Editing a nanobody against a DNA methyltransferase

The surface that the nanobody covers is made of helical segments, an adjoining loop and a stretch near the end of the target chain. It belongs to a gammaproteobacterial protein of the 6-O-methylguanine DNA methyltransferase DNA binding domain subfamily. All structures described here, and all gains, losses and unchanged results, are estimated by computation rather than measured.

The target sequence, which may be one domain of the protein, is: MVAVELKQMIWQIVALIPEGKVATYGQVAKLCGYPGYARYVGQTLKQLPKDTLLPWHRVINAKGKIAFPVNTQAFQSQAMRLHDEGVKVIAGSISLKQYAWDGIVSEP

The starting nanobody, of 114 residues, is: DVQLQESGGGLVQAGGSLRLSCAASGSISSFFMIGWWRQAPGKEREFVARIFKPESTRLADSVKGRFTISIDSAENTLALQMNRLKPEDTAVYYCFAIESGLYWGQGTQVTVSS

Computed backbone of the complex, before any changes:
């Protein structure tokens, strides 16, 4: 079933995001072969158990922002996890130029 | 570490065809995912096609009906058959794979003239 395959692909790709790097929901969707499915990626990650070891905190929106509302524990948890990995979070924003996962850019 | 090497790029007239190949270190049949992305000048890299194991294929809407992706297990290569090429298909085409990590080839230039 397409939904089961896509969920598995999302999990595997998110698991590969290196510590200290971030990816956008749209980037994860494109890597799965489903450009335009950013919302589905977000929904899939929201369904993860609270004790998951999957690094969901490394996925942010296309504006470089944490997608949770600022006044929530989810926002604070994601910001803290990113900070602990050396990713600067300033007013909920992360520099995609500095921290975006480079797996898609040209050769070093 | 997986090493990927593309070949088969070149200059072709609009309406023509090209076949790209990607040679891999290690058995392609064991990879979790393998496929193609492309990057036109001044644009972000975009998804073209991939095979998700065991045999689930997906192509971008812009190339459906014109491009075909396949694995040649005997040669241990991934192929992209590109038909009815258009100038907007002009790009560097990259092979990518997911196995123990995310791996990219060096890219091969495809230029489609009008």
């Amino acid at each position: 079933m397409v939904a089961v395959e896509l969920k598995q692909m999302i999990w595997q790709i998110v698991a590969l995001i290196p510590e200290g790097k971030v990816a956008t929901y749209g980037q994860v969707a494109k890597l799965c072969g489903y450009p335009g499915y950013a919302r589905y990626v977000g929904q899939t990650l929201k369904q993860l158990p609270k004790d998951t070891l999957l690094p969901w905190h490394r996925v942010i929106n296309a504006k470089g922002k944490i997608a949770f509302p600022v006044n929530t524990q989810a926002f604070q948890s994601q910001a803290m996890r990113l900070h602990d990995e050396g990713v600067k979070v300033i007013a909920g924003s992360i520099s995609l130029k500095q921290y975006a996962w480079d797996g898609i850019v040209s050769e070093p | 570490d997986v090493q990927l090497q593309e070949s088969g790029g070149g200059l072709v007239q609009a309406g023509g065809s090209l076949r790209l190949s990607c040679a891999a270190s290690g058995s392609i049949s064991s990879f979790f995912m393998i496929g193609w992305w492309r990057q036109a000048p001044g644009k972000e890299r975009e998804f073209v096609a991939r095979i998700f194991k065991p045999e689930s294929t997906r192509l971008a809407d812009s190339v459906k009906g014109r491009f075909t992706i396949s694995i040649d297990s005997a040669e241990n290569t991934l192929a992209l058959q590109m038909n009815r090429l258009k100038p907007e298909d002009t790009a560097v085409y990259y092979c990518f794979a997911i196995e123990s990590g995310l791996y990219w080839g060096q890219g091969t230039q495809v230029t489609v003239s009008s």

Residues are numbered sequentially along each chain, without an antibody numbering scheme. At the start, the binder's CDR1 and CDR2 loops gather around target Met9, with CDR2 also reaching target Glu5 and Cys32 to Tyr34. CDR3 meets target Ile13, Trp101 and Gly103, while the framework covers target residues including Lys30, Leu31 and Ile104. Each step edits the running best and is compared with it.

The first step combines S29D, M33L and G101K, and is computed to be unfavorable. Beforehand, binder Met33 rests on target Met9, binder Gly101 grazes target Leu16, and binder Ser29 has no stable partner. The variant cannot be placed reliably on the target, so its contacts are unknown and no single edit can be blamed. The starting design is retained.

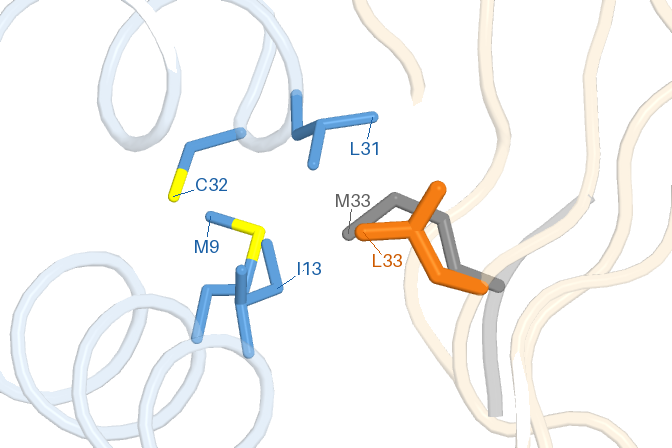
M33L is shown with the old side chain in gray, the new one in orange, and target Met9, Ile13, Leu31 and Cys32 in blue. Here and below, any dashes link polar atoms that lie close in one sampled model; a bond that most other predictions lack is treated as absent in the text.

With F32L, in CDR1, the nanobody is predicted to bind more tightly. Binder Phe32 lies against target Met9 and Gln12, whereas leucine keeps only Gln12, and neighboring binder Met33 gains a contact with target Leu31. A smaller hydrophobic side chain may let the loop settle more comfortably against the helices. This variant becomes the running best.

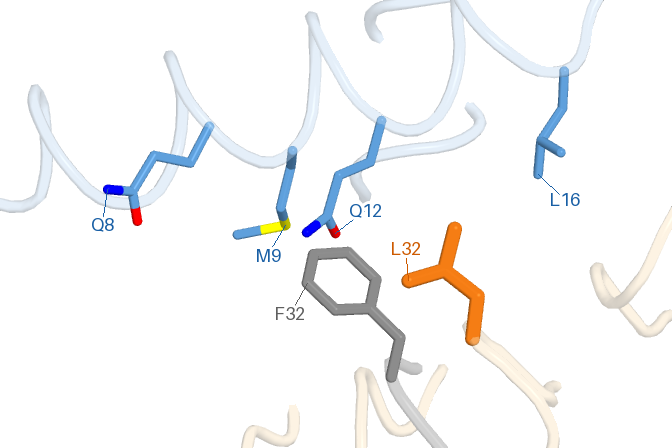
F32L is shown beside target Gln8, Met9, Gln12 and Leu16.

Together, F52Y, G101F and L102R are computed to be strongly unfavorable. In the running best, binder Phe52 covers target Met9 and Gln12, binder Gly101 brushes target Trp101, and binder Leu102 lies against target Leu31, Trp101 and Asp102. No dependable complex emerges for the variant. Arginine may be poorly suited to that largely hydrophobic patch, but its effect cannot be separated from the others.

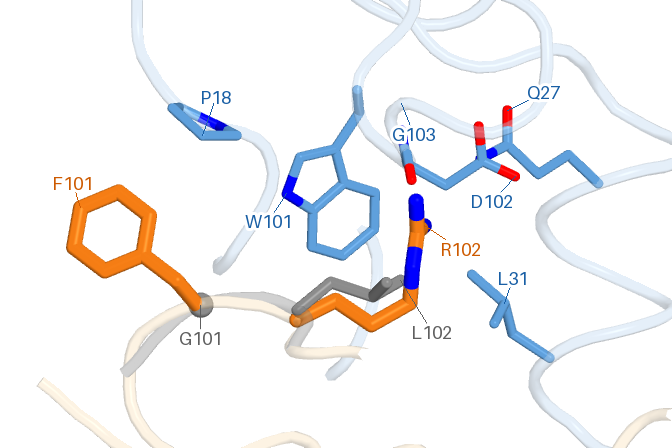
L102R and G101F are laid onto the earlier pose, near target Leu31, Trp101 and Asp102.

R50N, in CDR2, gives a nanobody predicted to bind much more weakly. Binder Arg50 leans on target Met9 and donates a hydrogen bond to the backbone of target Cys32. Asparagine is also a donor, but is probably too short to do both jobs, and the variant has no well-defined position on the target.

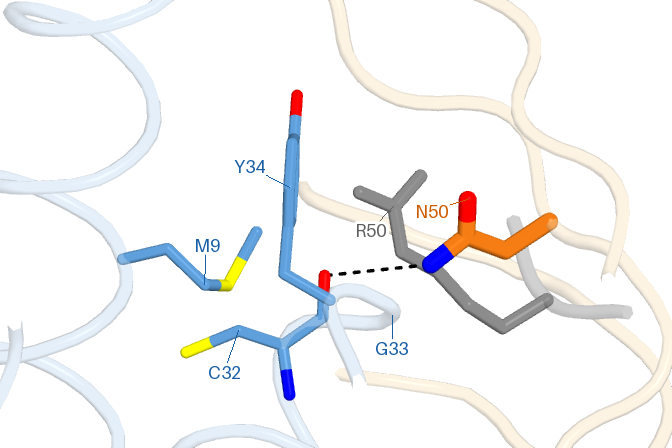
R50N is shown with target Met9, Cys32, Gly33 and Tyr34.

The next step, R58N, is computed to be highly unfavorable. Binder Arg58 lies along target Gly33 and Tyr34 and hydrogen bonds to the glycine backbone. Because glycine leaves its backbone accessible, a long donor suits this loop. Asparagine plausibly lacks the reach, although the new complex is too uncertain to show this.

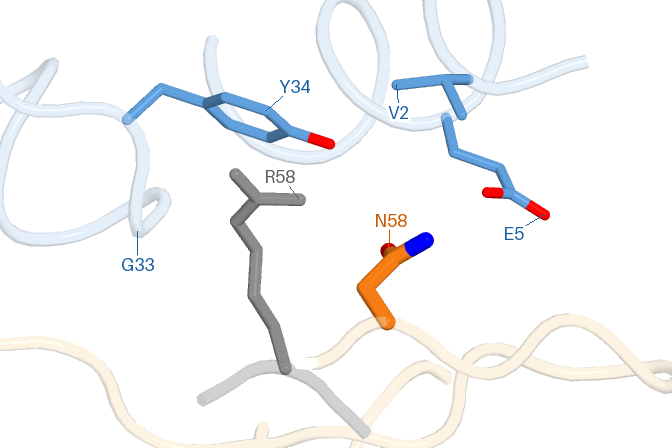
R58N appears with target Val2, Glu5, Gly33 and Tyr34.

Pairing S100R with L102V in CDR3 is predicted to weaken binding greatly. Binder Ser100 has no persistent contact, while binder Leu102 sits against target Leu31, Trp101 and Asp102. Valine may fall short of that patch, or the added arginine may disturb the loop. Without a reliable placement, the question stays open.

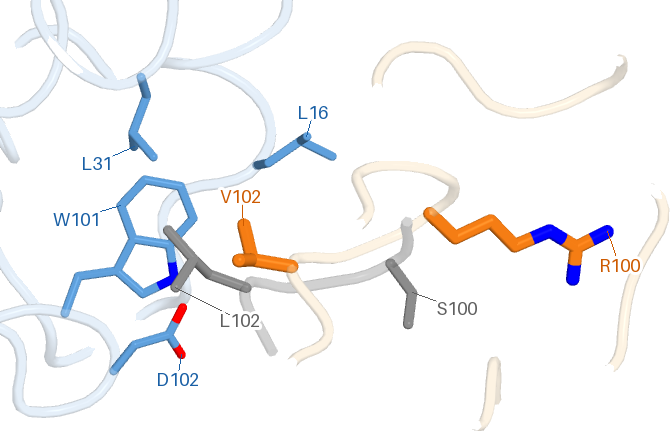
L102V and S100R are shown with target Leu16, Leu31, Trp101 and Asp102.

A variant carrying F52P, F96W and L102F is predicted to bind far more weakly. Proline removes the binder ring that covers target Met9 and Gln12 and constrains the CDR2 backbone. Binder Phe96 and Leu102 both touch target Leu31, so enlarging both could crowd it. Either explanation is possible, as the variant yields no trustworthy complex.

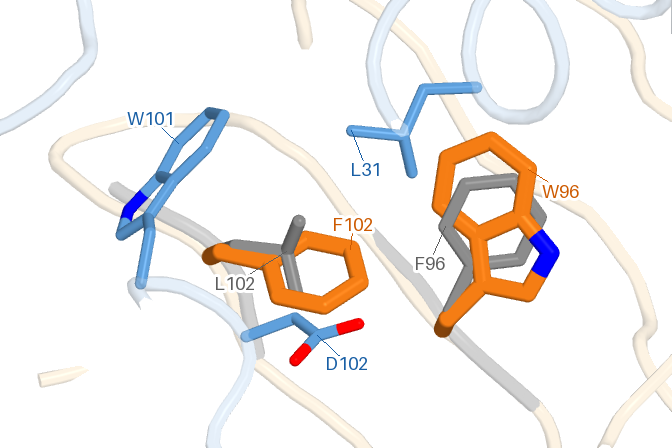
L102F and F96W are superimposed on the earlier pose, beside target Leu31, Trp101 and Asp102.

The combination of R50K, F52Y and R58F is computed to be very unfavorable. Binder Arg50 and Arg58 hydrogen bond to the backbone of target Cys32 and Gly33, respectively, and binder Phe52 rests on target Met9 and Gln12. Lysine keeps the charge but lacks arginine's broad donor group, and the phenylalanine side chain cannot donate at all. These losses may be why the variant's placement is unresolved.

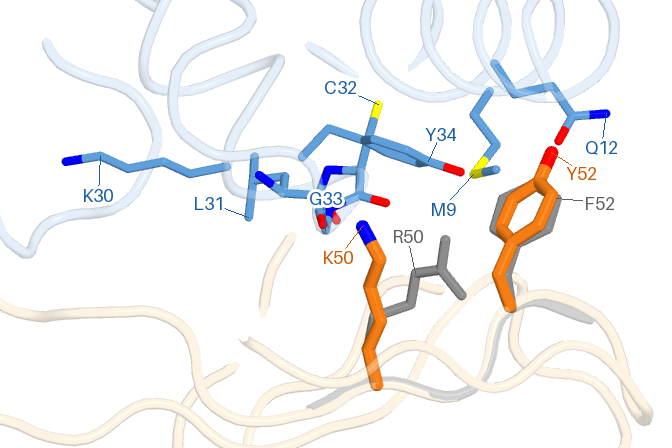
R50K and F52Y are laid onto the earlier pose, with target Met9, Gln12 and Lys30 to Tyr34.

With S56W alone, predicted binding is much weaker. The small hydroxyl of binder Ser56 hydrogen bonds to target Glu5. Tryptophan probably cannot put a donor in the same place and may obstruct the approach to the helix. No convincing bound arrangement is found.

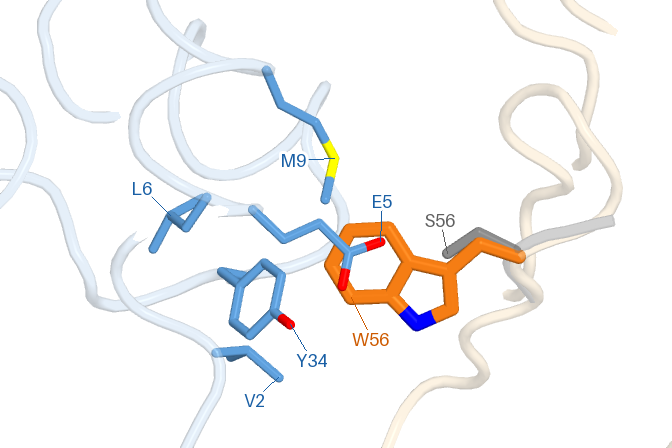
S56W is overlaid on the earlier pose, near target Glu5, Leu6, Met9 and Tyr34.

R50F and R58S, made together, are computed to be strongly unfavorable. They remove both binder arginines that bond to the backbone of target Cys32 and Gly33, and the resulting complex is uncertain. Phenylalanine might still cover target Met9 but offers no side-chain donor, while serine is probably too short to reach the loop.

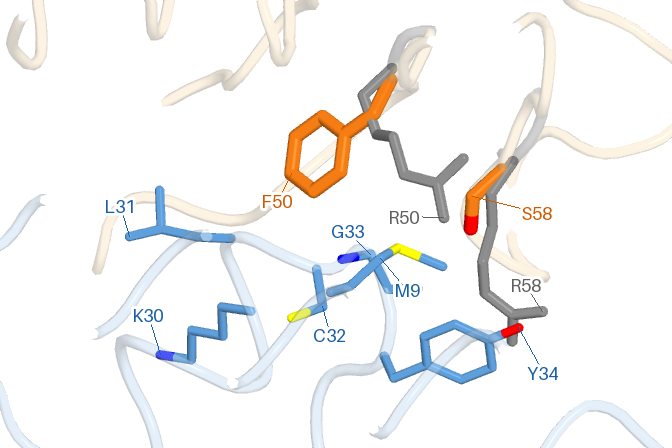
R50F and R58S are placed on the earlier pose, with target Met9, Cys32, Gly33 and Tyr34.

The R58T variant is predicted to bind far more weakly. It has no reliable placement in which to look for the former contacts with target Gly33 and Tyr34. Threonine and asparagine each fare badly as single edits here, suggesting that polarity cannot replace arginine's length or charge. The running best still carries only F32L.

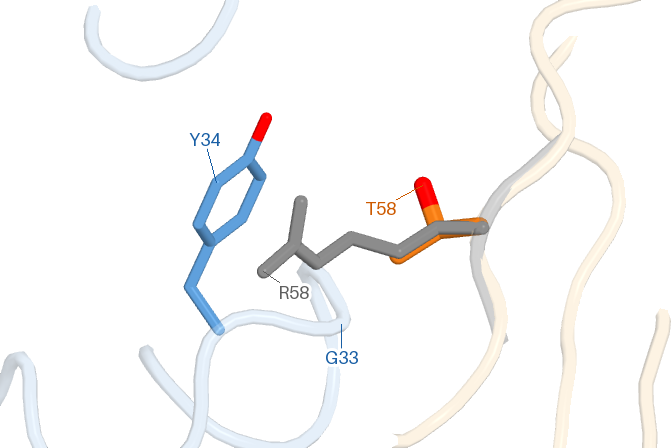
R58T is laid onto the earlier pose beside target Gly33 and Tyr34.

The step combining F52Y, K53Q and L102I is computed to be favorable. Binder Tyr52 keeps the ring contacts with target Met9 and Gln12, reaches target Glu5, and adds a hydrogen bond to Gln12, as suits a hydroxyl beside an amide. Binder Ile102 retains target Leu31 and Trp101 but exchanges Asp102 for Gly103 and Ile104. Binder position 53 has no stable contact before or after.

Elsewhere, binder Met33 moves from target Leu31 to Met9, and binder Phe96 and Trp104 lose their packing against target Leu31 and Ile104, respectively. The new hydrogen bond is a plausible contributor, but no edit is isolated, and F52Y also occurs in two earlier combinations computed to be unfavorable. All three edits enter the running best.

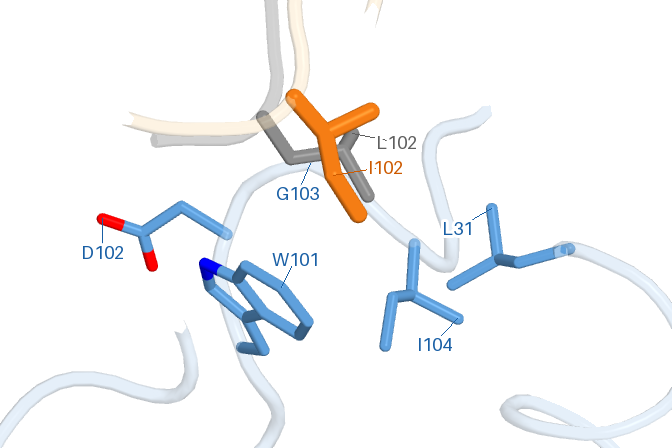
L102I is shown with target Leu31 and Trp101 to Ile104.

Making L32F, S56K and F96S gives much weaker predicted binding. Binder Phe32 regains target Met9, but binder Lys56 loses the hydrogen bond to target Glu5 despite its complementary charge, and binder Ser96 loses a glancing contact with target Leu31. The nanobody shifts, so that its Met33 leaves target Met9 and its Trp37 leaves target Lys30 and Leu31. New contacts, including a salt bridge from binder Arg50 to target Glu5, apparently do not compensate.

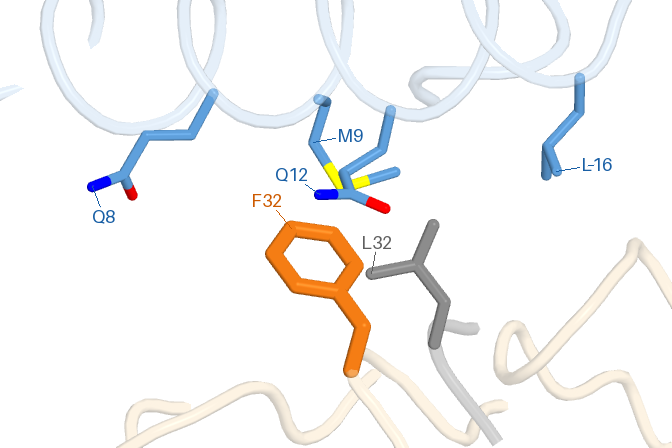
L32F is shown against target Gln8, Met9, Gln12 and Leu16.

S100N is computed to be essentially neutral. Serine and asparagine both only skim target Leu16, consistent with a modest polar exchange at the rim of the interface. Binder Trp104 recovers its contact with target Ile104 without evident benefit, and the edit is not carried forward.

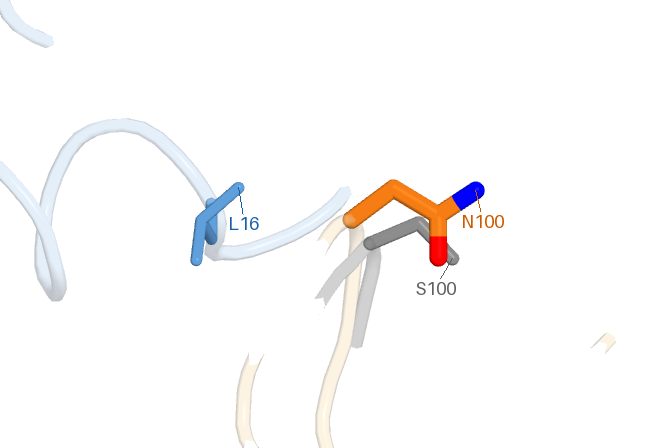
S100N is shown next to target Leu16.

With R58T, S100Y and I102L, the nanobody is predicted to bind much more weakly. The edits remove the arginine that holds target Gly33 and Tyr34, add bulk near target Leu16, and reshape the side chain lying on target Leu31 and Trp101. The new contacts cannot be assigned. Given its earlier result alone, R58T may be enough to explain the loss.

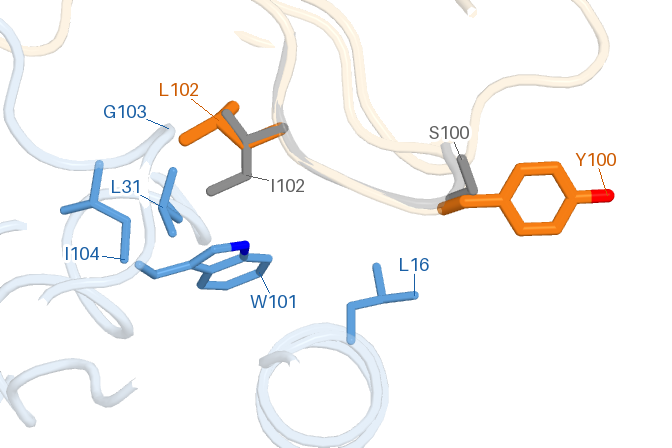
I102L and S100Y are overlaid on the earlier pose, with target Leu16, Leu31, Trp101, Gly103 and Ile104.

P54G with F96L is computed to be favorable. Neither proline nor glycine at binder position 54 engages the target steadily, and binder Leu96, like the phenylalanine it replaces, only grazes target Leu31. The contacts do not explain the gain, though a freer CDR2 backbone or reduced bulk at the base of CDR3 could contribute. Both edits join the running best.

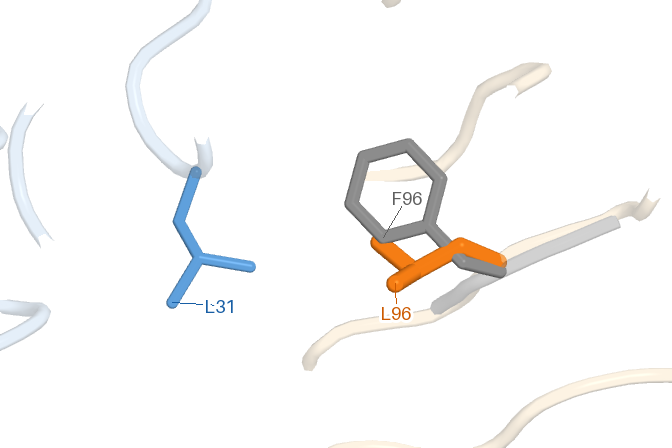
F96L is shown beside target Leu31.

The pair S56Y and S100I is predicted to weaken binding sharply. Binder Ser56 bonds to target Glu5 and binder Ser100 lies at the edge of target Leu16, but the variant cannot be positioned with confidence. Tyrosine holds its hydroxyl much farther from the backbone than serine does. As with tryptophan, bulk at position 56 is a likely problem, although S100I may share the responsibility.

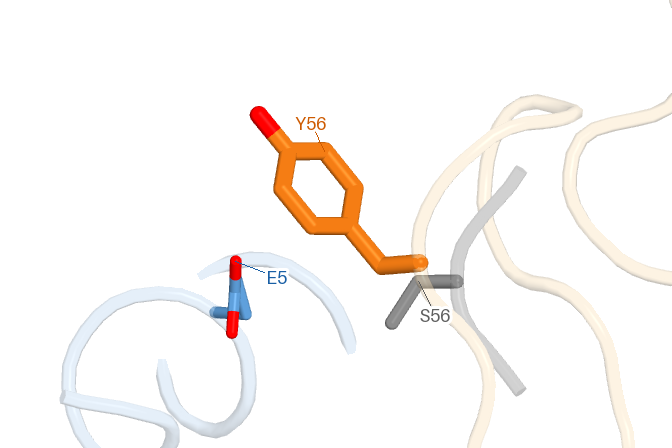
S56Y is shown with target Glu5.

Combining L32F and Y52V is computed to be highly unfavorable. Binder Val52 keeps only target Met9, losing tyrosine's contacts with target Glu5 and Gln12, including the hydrogen bond. Binder Phe32 again adds target Met9. As in the previous step containing L32F, binder Arg50 forms a salt bridge with target Glu5 and binder Trp37 leaves target Lys30, hinting that the larger residue at position 32 changes how the nanobody sits. Neither edit is kept.

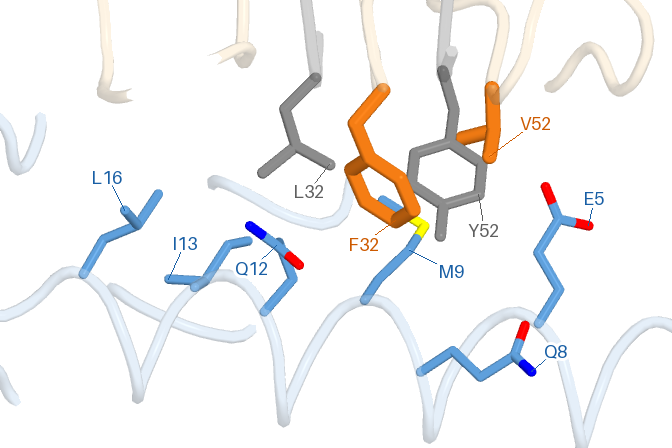
Y52V and L32F are shown with target Glu5, Gln8, Met9, Gln12, Ile13 and Leu16.

With G101K alone, the nanobody is predicted to bind much more tightly, and it becomes the running best. Neither glycine nor lysine here has a stable target contact, so the effect appears indirect. Binder Met33 gains target Leu31 as binder Ile102 releases it, and the binder's framework residues Trp37 and Glu44 gain target Val105 and Pro108, respectively. Replacing a flexible glycine may reshape CDR3 and reseat the framework. The same edit belongs to the unfavorable first step, where both its companions and the background differ.

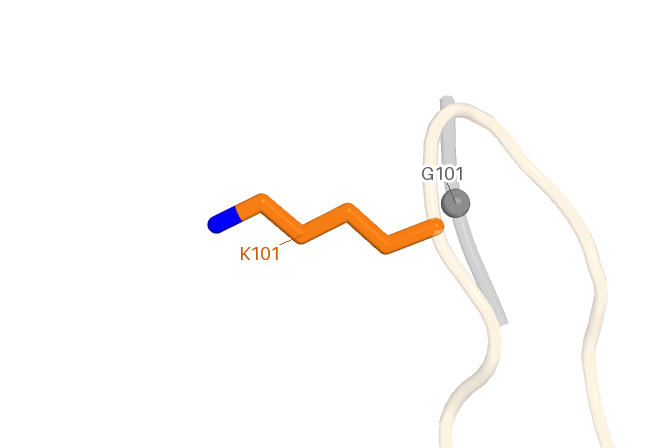
G101K is shown with no target residue close enough to be drawn.

The best design overall carries F32L, F52Y, K53Q, P54G, F96L, G101K and L102I. It is predicted to bind far more tightly than the starting nanobody, and its interface is modelled with confidence.

Its sequence is: DVQLQESGGGLVQAGGSLRLSCAASGSISSFLMIGWWRQAPGKEREFVARIYQGESTRLADSVKGRFTISIDSAENTLALQMNRLKPEDTAVYYCLAIESKIYWGQGTQVTVSS

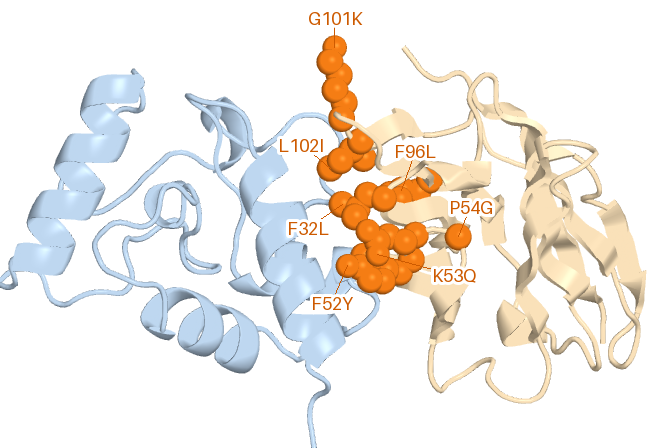
The whole final complex shows the target in pale blue and the binder in pale orange, with side chains that differ from the start as orange spheres.

Against this target, the predictions favor a CDR2 that combines packing with well-placed hydrogen bonds. Binder Arg50 and Arg58 supply long donors for the backbone of target Cys32 and Gly33, binder Ser56 offers a small hydroxyl to target Glu5, and binder Tyr52 covers target Met9 while bonding to Gln12. Around them, the favored design uses medium-sized hydrophobic side chains: binder Leu32, Met33 and Ile98 on the helices, and binder Ile102 on target Trp101, Gly103 and Ile104. The binder's Trp37, Glu44, Arg45 and Trp104 extend the interface along the target's tail, and its Lys101 is favored without a steady contact of its own.

The predictions argue most clearly against shortening either CDR2 arginine or placing a bulky residue at binder position 56, and they prefer leucine to phenylalanine at position 32. Removing the ring at binder position 52, or putting arginine, valine or phenylalanine at position 102, also appears unfavorable, although that evidence comes only from combined edits.